The binder covered a helical surface of the target, an aminotransferase class I/class II large domain-containing protein from Cyanophyceae, where exposed hydrophobic side chains lay among charged and polar ones. The design was a 75-residue minibinder that met this surface with its strands and connecting loops.

Target sequence: MSQRVTIAVPDELFERLQPVKQHFNISAVCQEALEMAVITQELKIQATETTNLVERLRAEKTVLLHKVQQEGFELGIRSSSSLSYKDFRHFERVNPVAAHLDEDVLDHLWGFLDFKNYPQQARLHDPDFAHLLEVDSQSRIVFAQGWVDGVLSVWQTLKNQVDSDQ

Starting binder sequence: MEVLEIELEKKNPYMTVYAVRIKEDDGTEAAVFVFVDEDGKARAYMTTGKPVSAYKDGDDVIVAFESGDIVRIEQ

Predicted complex (target, then binder):
């Protein structure tokens, strides 16, 4: 069973939303944002009260995985200067929830993490996540999702310029 | 250097991300992605791969380019 929540959207945001809203599920985007905000507040409250250990650890895991996904997002942005036009076009077609299975994503992403041929600036911003990525499959899944999202964020800022006739 | 657009890409309790679209003096367009973490520390990456830095100045974020140009993001 679900509840409805009504929000006020500033006029400027509402107008910008109309031409692009068909490209994403507004309810899902808002639910994700609210979930993260709620979990963050629950962790702050738990730091001052006795709580169920399982509930606390689940909340900490969710926050940790979100931070891993953000690390991937940032790496995707940093990596993009080395990507080809063909790479960008391929990554537009990748299903985000299956990014960790895509062979081209794996070739670019896990080659970076191998440290064998990477420049120093391609390293993770928080190196503690490198161990987590080694041992935890959920971390690898969300990291790959984040990476593709970062690459596509760069592509979105450049695409119209690249594809113009001039 | 001309600033074409500053857009808020993400905002959550852990990270704020801006995309700053710029036009360099030679007409080249690029973007700078600026990350501000929950501790107020900032970092930036330019889509061209050129060096760029970011830091907080009070409530504002300063983006400093290799050319010496500065962009201020007001919050």

All structures and binding effects were computed, and none was measured. Each trial was built on the baseline, the best design up to that point.

## Trial 1

F33V+G49T changed binder Phe33, which rested against target Ile77, Ser153 and Val154, and binder Gly49, which grazed target Ser81. The complex was predicted to be far less stable. No reliable binding arrangement emerged. Valine may have been too small to cover the patch, though the two changes were not separated.

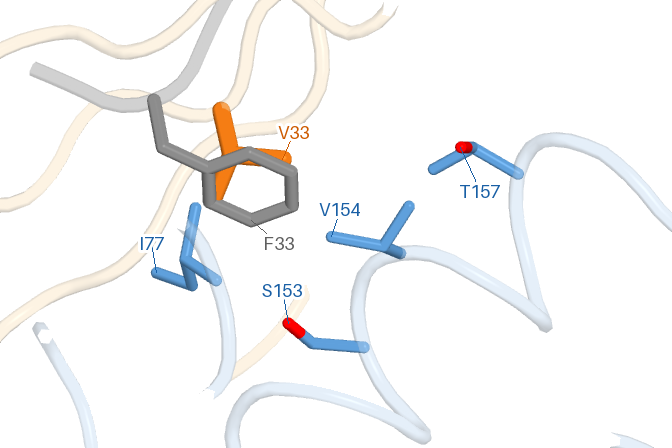
F33V beside target Ile77, Ser153, Val154 and Thr157, with the old side chain gray, the new one orange and target residues blue. The close-ups each come from a single predicted structure, whose polar contacts are dashed; the text goes by what most predictions agree on, which may be fewer bonds.

## Trial 2

Y14T+T47D altered two binder loop residues. Tyr14 touched target Met36, Val63 and Lys67 and hydrogen-bonded to target Thr40, while Thr47 met target Val154. The variant greatly underperformed the baseline in prediction. Its placement was uncertain; losing the ring, or putting a charge beside a hydrophobic valine, could each have contributed.

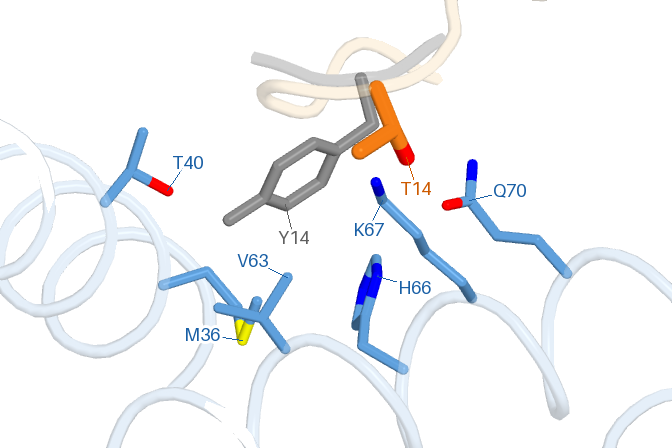
Y14T overlaid on the earlier pose, near target Met36, Thr40, Val63 and Lys67.

## Trial 3

D37N removed the charge of Asp37, on the binder's third strand, which had no lasting target contact. Predicted binding placed it above the baseline, and it was carried forward. Asn37 made no lasting contact either, and the binder lost Tyr14's hydrogen bond to target Thr40 and Thr47's contact with target Val154. The contacts did not explain the gain.

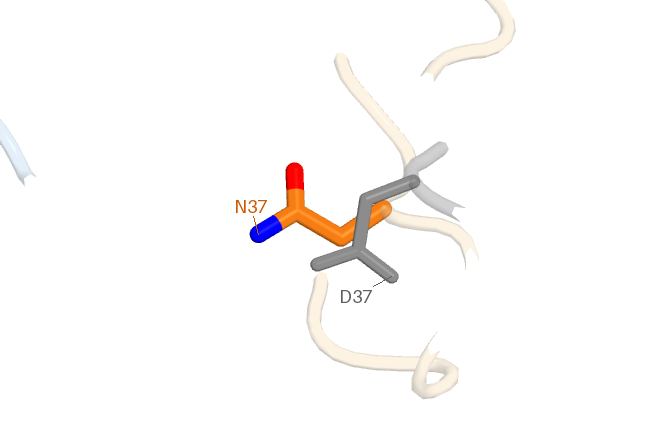
D37N, with no target residue near enough to be drawn.

## Trial 4

F35L+Y45R replaced two binder aromatics. Phe35 lay against target Phe73, Glu74 and Ile77; Tyr45 hydrogen-bonded to target Glu74 and leaned on it and Arg78. The modelled complex was far less stable, with no dependable geometry. Arginine may have been repelled by target Arg78, but this pair could not show which change was responsible.

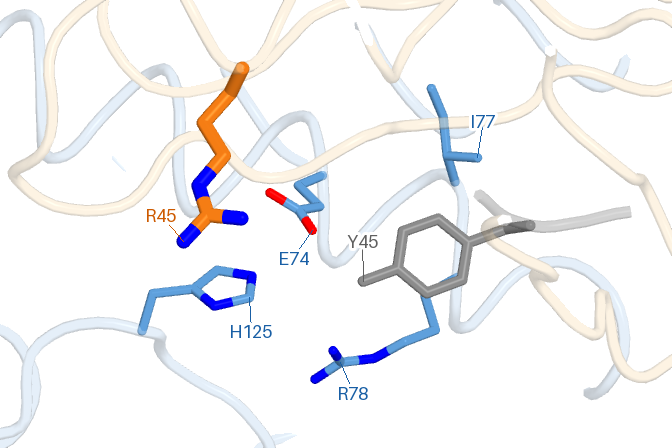
Y45R overlaid on the earlier pose, near target Glu74, Ile77, Arg78 and His125.

## Trial 5

M15L changed Met15, on the binder's second strand, which only brushed target Gln70 and Glu74. The variant was predicted to fall far short of the baseline and could not be placed with confidence. Such light contacts hardly explained the loss, although branched leucine may have fitted less easily than flexible methionine.

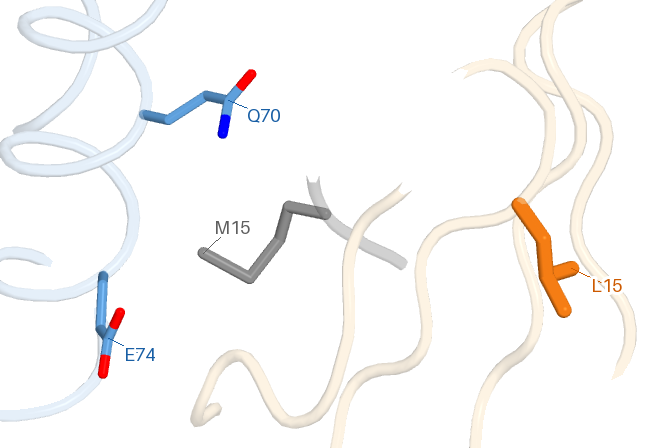
M15L overlaid on the earlier pose, near target Gln70 and Glu74.

## Trial 6

F33I replaced the binder's third-strand ring that covered target Ile77, Ser153 and Val154. Computed binding placed it far below the baseline, and its orientation was unresolved. Isoleucine kept the site hydrophobic, so the patch probably needed the reach and flat shape of phenylalanine as well.

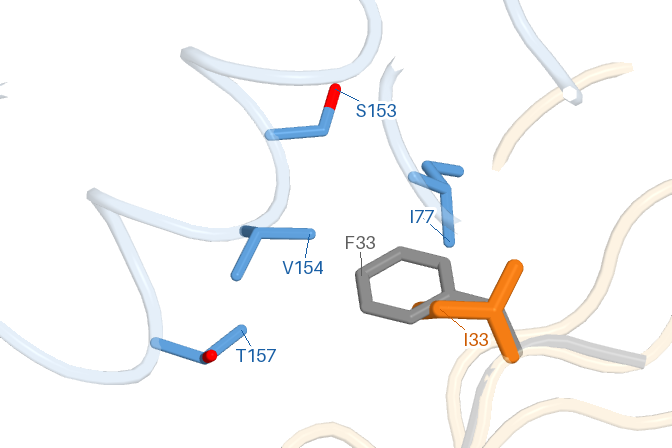
F33I overlaid on the earlier pose, near target Ile77, Ser153, Val154 and Thr157.

## Trial 7

Y45E replaced the binder's fourth-strand tyrosine, which hydrogen-bonded to target Glu74 and lay along it and Arg78. The predicted complex was much less stable, and no trustworthy contacts emerged. Glutamate may have repelled target Glu74. With both charges now tried here, loss of the ring and its hydroxyl seemed a plausible common cause.

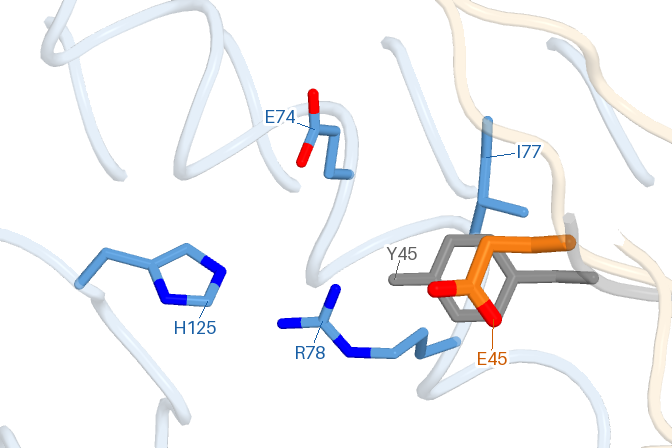
Y45E beside target Glu74, Ile77, Arg78 and His125.

## Trial 8

N12D+F35L changed binder Asn12, which touched target His66 from the first strand, and binder Phe35, which contacted target Phe73, Glu74 and Ile77. The variant was predicted to outperform the baseline by a wide margin, and both changes were kept.

Asp12 hydrogen-bonded to target His66 and Gln70, while Leu35 retained contact only with target Glu74. Binder Tyr14 settled against target Thr40 and regained that hydrogen bond, and binder Glu38 formed a salt bridge with target Lys67. Binder Arg43 stopped packing against target Glu74.

The carboxylate, a good hydrogen-bond acceptor, may have anchored the adjoining loop, or the smaller leucine may have let the binder settle differently. Neither change was isolated, but the presence of F35L here pointed toward Y45R as the problem in trial 4.

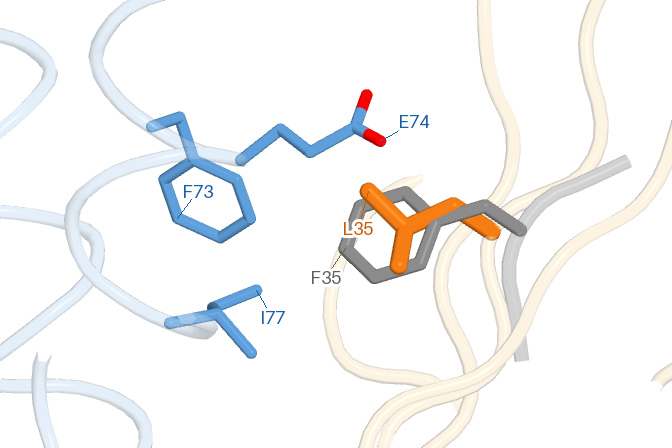
F35L beside target Phe73, Glu74 and Ile77.

## Trial 9

M15L+F33I changed binder Met15, now resting on target Gln70, and binder Phe33, which reached target Thr157 as well as Ile77, Ser153 and Val154. Prediction put the pair far below the baseline, without a credible bound arrangement. Each change had been harmful alone, and the new hydrogen bonds apparently could not compensate.

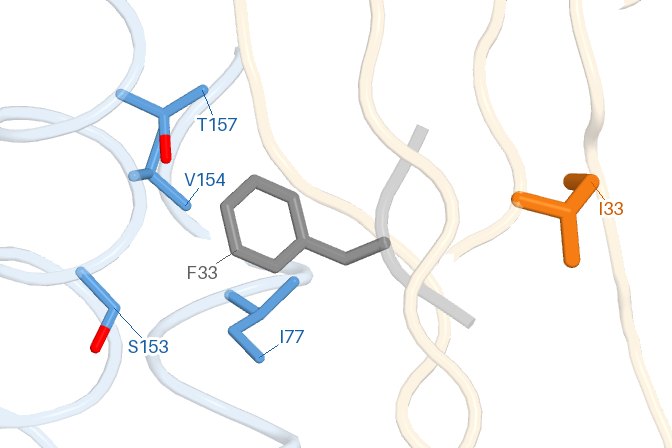
F33I overlaid on the earlier pose, near target Ile77, Ser153, Val154 and Thr157.

## Trial 10

E9N+A19V altered the binder's first two strands, where Glu9 skimmed target Ser153 and Thr157, and Ala19 skimmed the same threonine. The complex was predicted to be more stable, and both changes joined the baseline.

Asn9 only grazed target Phe73, and Val19 only grazed target Thr157. Elsewhere, binder Lys10 gained a salt bridge with target Asp149 and binder Ala31 met target Thr157, while binder Thr47 lost a contact with target Leu158. The benefit was probably indirect: removing a neighbouring negative charge may have freed Lys10, and valine generally suits a strand. Their separate contributions remained unknown.

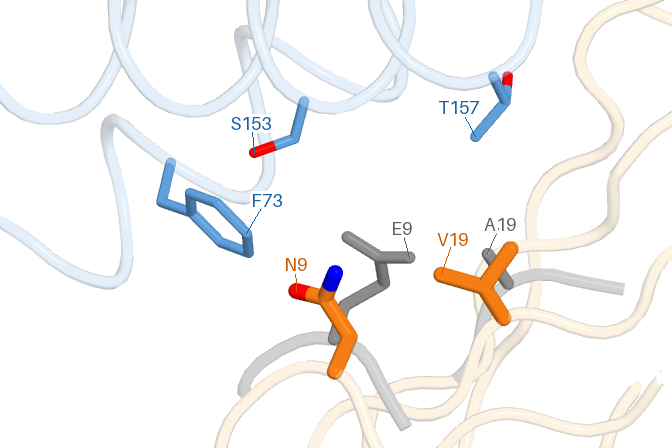
E9N+A19V beside target Phe73, Ser153 and Thr157.

## Trial 11

M15L+L35I changed binder Met15, by then against target Gln70 and Phe73, and binder Leu35, against target Glu74. The variant greatly underperformed the baseline in modelled binding and found no reliable position. Trial 5 suggested that M15L could have been enough to cause this.

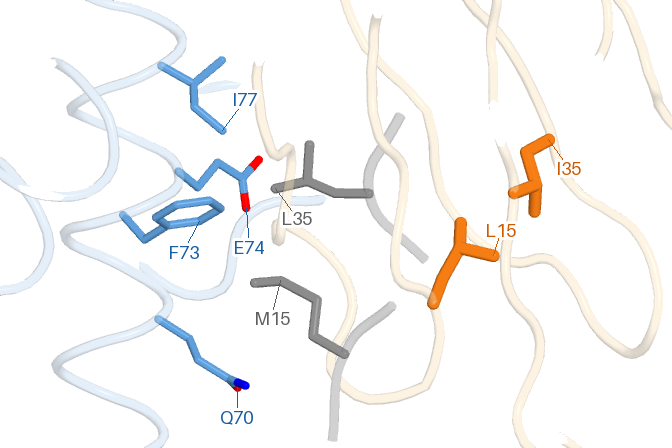
M15L+L35I overlaid on the earlier pose, near target Gln70, Phe73, Glu74 and Ile77.

## Trial 12

L35I alone changed the binder's third-strand leucine, which touched target Glu74. Its predicted binding fell far below the baseline. Ile35 still touched that glutamate, so the contacts did not account for the drop. Branching next to the backbone, absent from both leucine and phenylalanine, may have fitted poorly.

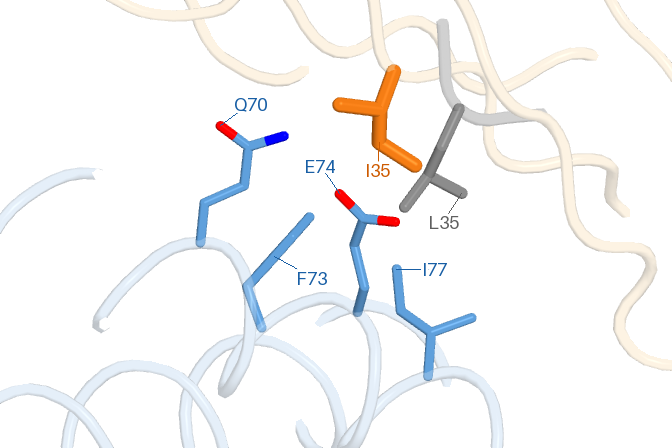
L35I beside target Gln70, Phe73, Glu74 and Ile77.

## Trial 13

D12Y replaced the binder aspartate that hydrogen-bonded to target His66 and Gln70. The computed complex was far less stable, and its geometry was uncertain. A bulky, neutral ring probably could not reproduce the bonds of a short carboxylate at this polar site.

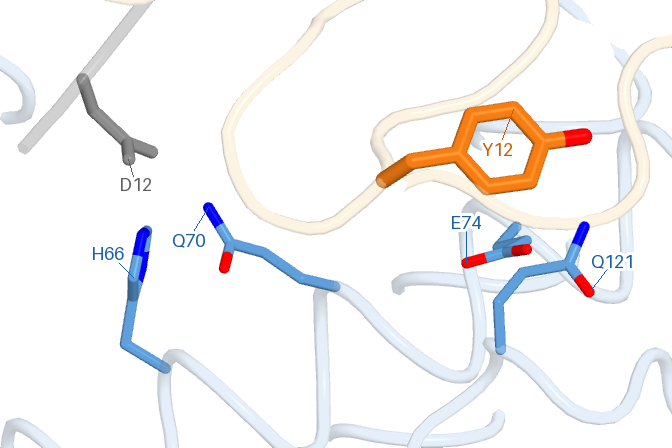
D12Y overlaid on the earlier pose, near target His66, Gln70, Glu74 and Gln121.

## Trial 14

D12Y+L35I changed binder Asp12, bonded to target His66 and Gln70, together with binder Leu35, beside target Glu74. The variant was predicted to trail the baseline badly and had no convincing placement. Both changes had been costly separately, and neither appeared to rescue the other.

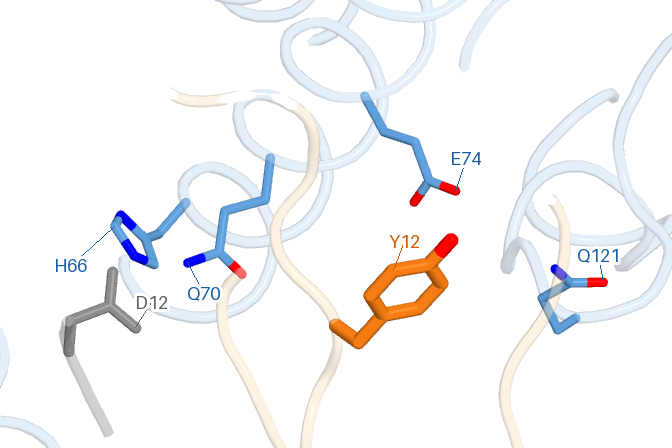
D12Y from the paired variant, overlaid on the earlier pose near target His66, Gln70, Glu74 and Gln121.

## Trial 15

K10Q+F33Y changed binder Lys10, which lay on target Phe73 and paired with target Asp149, and binder Phe33, which covered target Ile77, Ser153, Val154 and Thr157. Computed binding placed it far below the baseline, with no dependable contacts. Glutamine could not keep the salt bridge, and tyrosine may have forced a hydroxyl into a snug patch; either could have mattered.

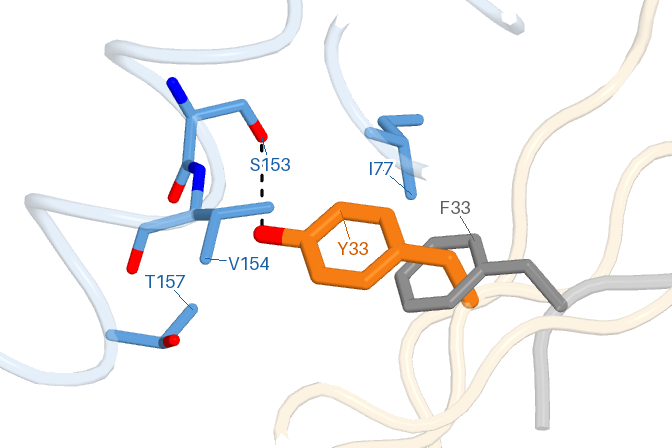
F33Y beside target Ile77, Ser153, Val154 and Thr157.

## Trial 16

D12Y+F33I replaced binder Asp12, the partner of target His66 and Gln70, and binder Phe33, seated on target Ile77, Ser153, Val154 and Thr157. The complex was predicted to be far less stable.

The binder shifted. Tyr12 now met target Phe73 and Asp149, and Ile33 lost target Ile77 while keeping the rest of the patch. Binder Lys10 lost its salt bridge to target Asp149, and binder Tyr14 left target Val63 and Lys67. The tyrosine's new contacts apparently did not make up for the displaced anchors.

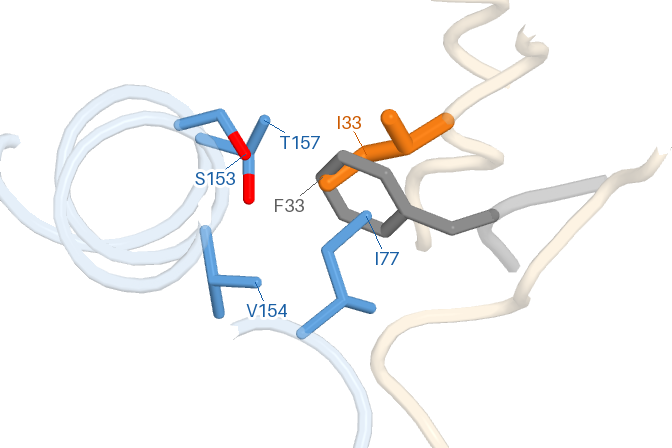
F33I beside target Ile77, Ser153, Val154 and Thr157.

## Trial 17

M15L was made alone on the current baseline, where binder Met15 lay against target Gln70 and Phe73. The variant greatly underperformed in predicted binding and could not be positioned reliably. Together with trial 5, this suggested a need for methionine's long, unbranched chain.

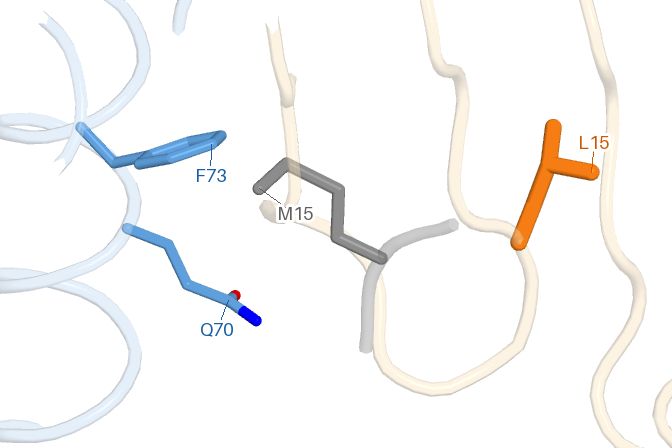
M15L overlaid on the earlier pose, near target Gln70 and Phe73.

## Trial 18

D12Y+M15L changed binder Asp12, bonded to target His66 and Gln70, and binder Met15, against target Gln70 and Phe73. Prediction placed the pair far below the baseline, with no clear binding mode. Each change was damaging alone, and together they probably disrupted the fit around target Gln70.

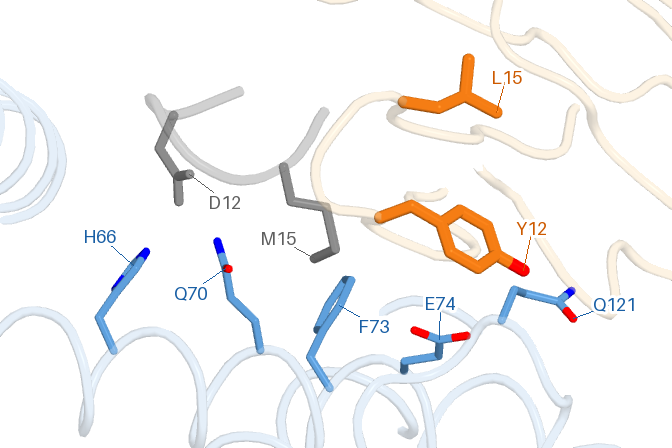
D12Y+M15L overlaid on the earlier pose, near target His66, Gln70 and Phe73.

## The resulting design

The best design came from trial 10 and carried E9N+N12D+A19V+F35L+D37N. It was predicted to bind far better than the start, with a confidently modelled interface.

Final binder sequence: MEVLEIELNKKDPYMTVYVVRIKEDDGTEAAVFVLVNEDGKARAYMTTGKPVSAYKDGDDVIVAFESGDIVRIEQ

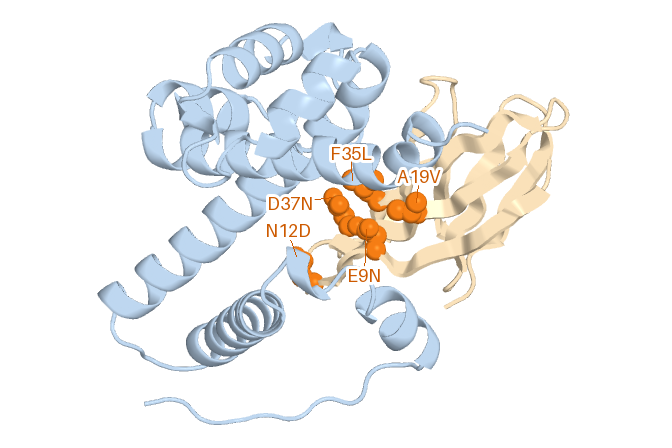
The whole final complex, with the target pale blue, the binder pale orange and side chains that differ from the start as orange spheres.

## What the predictions favored

At the centre, the predictions favored specific side-chain shapes on the binder: a flat Phe33 over target Ile77, Ser153, Val154 and Thr157, a flexible Met15 against target Gln70 and Phe73, and Leu35 beside target Glu74. Binder tyrosines combined packing with hydrogen bonds, Tyr14 to target Thr40 and Tyr45 to target Glu74, although Tyr14 was never changed alone.

Around that centre, the favored design used a short acceptor, binder Asp12, for target His66 and Gln70. Binder Glu7, Lys10, Glu38 and Arg43 formed salt bridges with target Arg16, Asp149, Lys67 and Glu74, respectively, though none was tested in isolation.

The predictions argued against isoleucine at binder position 33 or 35, leucine at 15, tyrosine at 12 and glutamate, and probably arginine, at 45. Even exchanges between similar hydrophobic residues carried large predicted costs, while the gains came from trials that kept Tyr14, Met15, Phe33 and Tyr45 and included a change of charge elsewhere on the binder.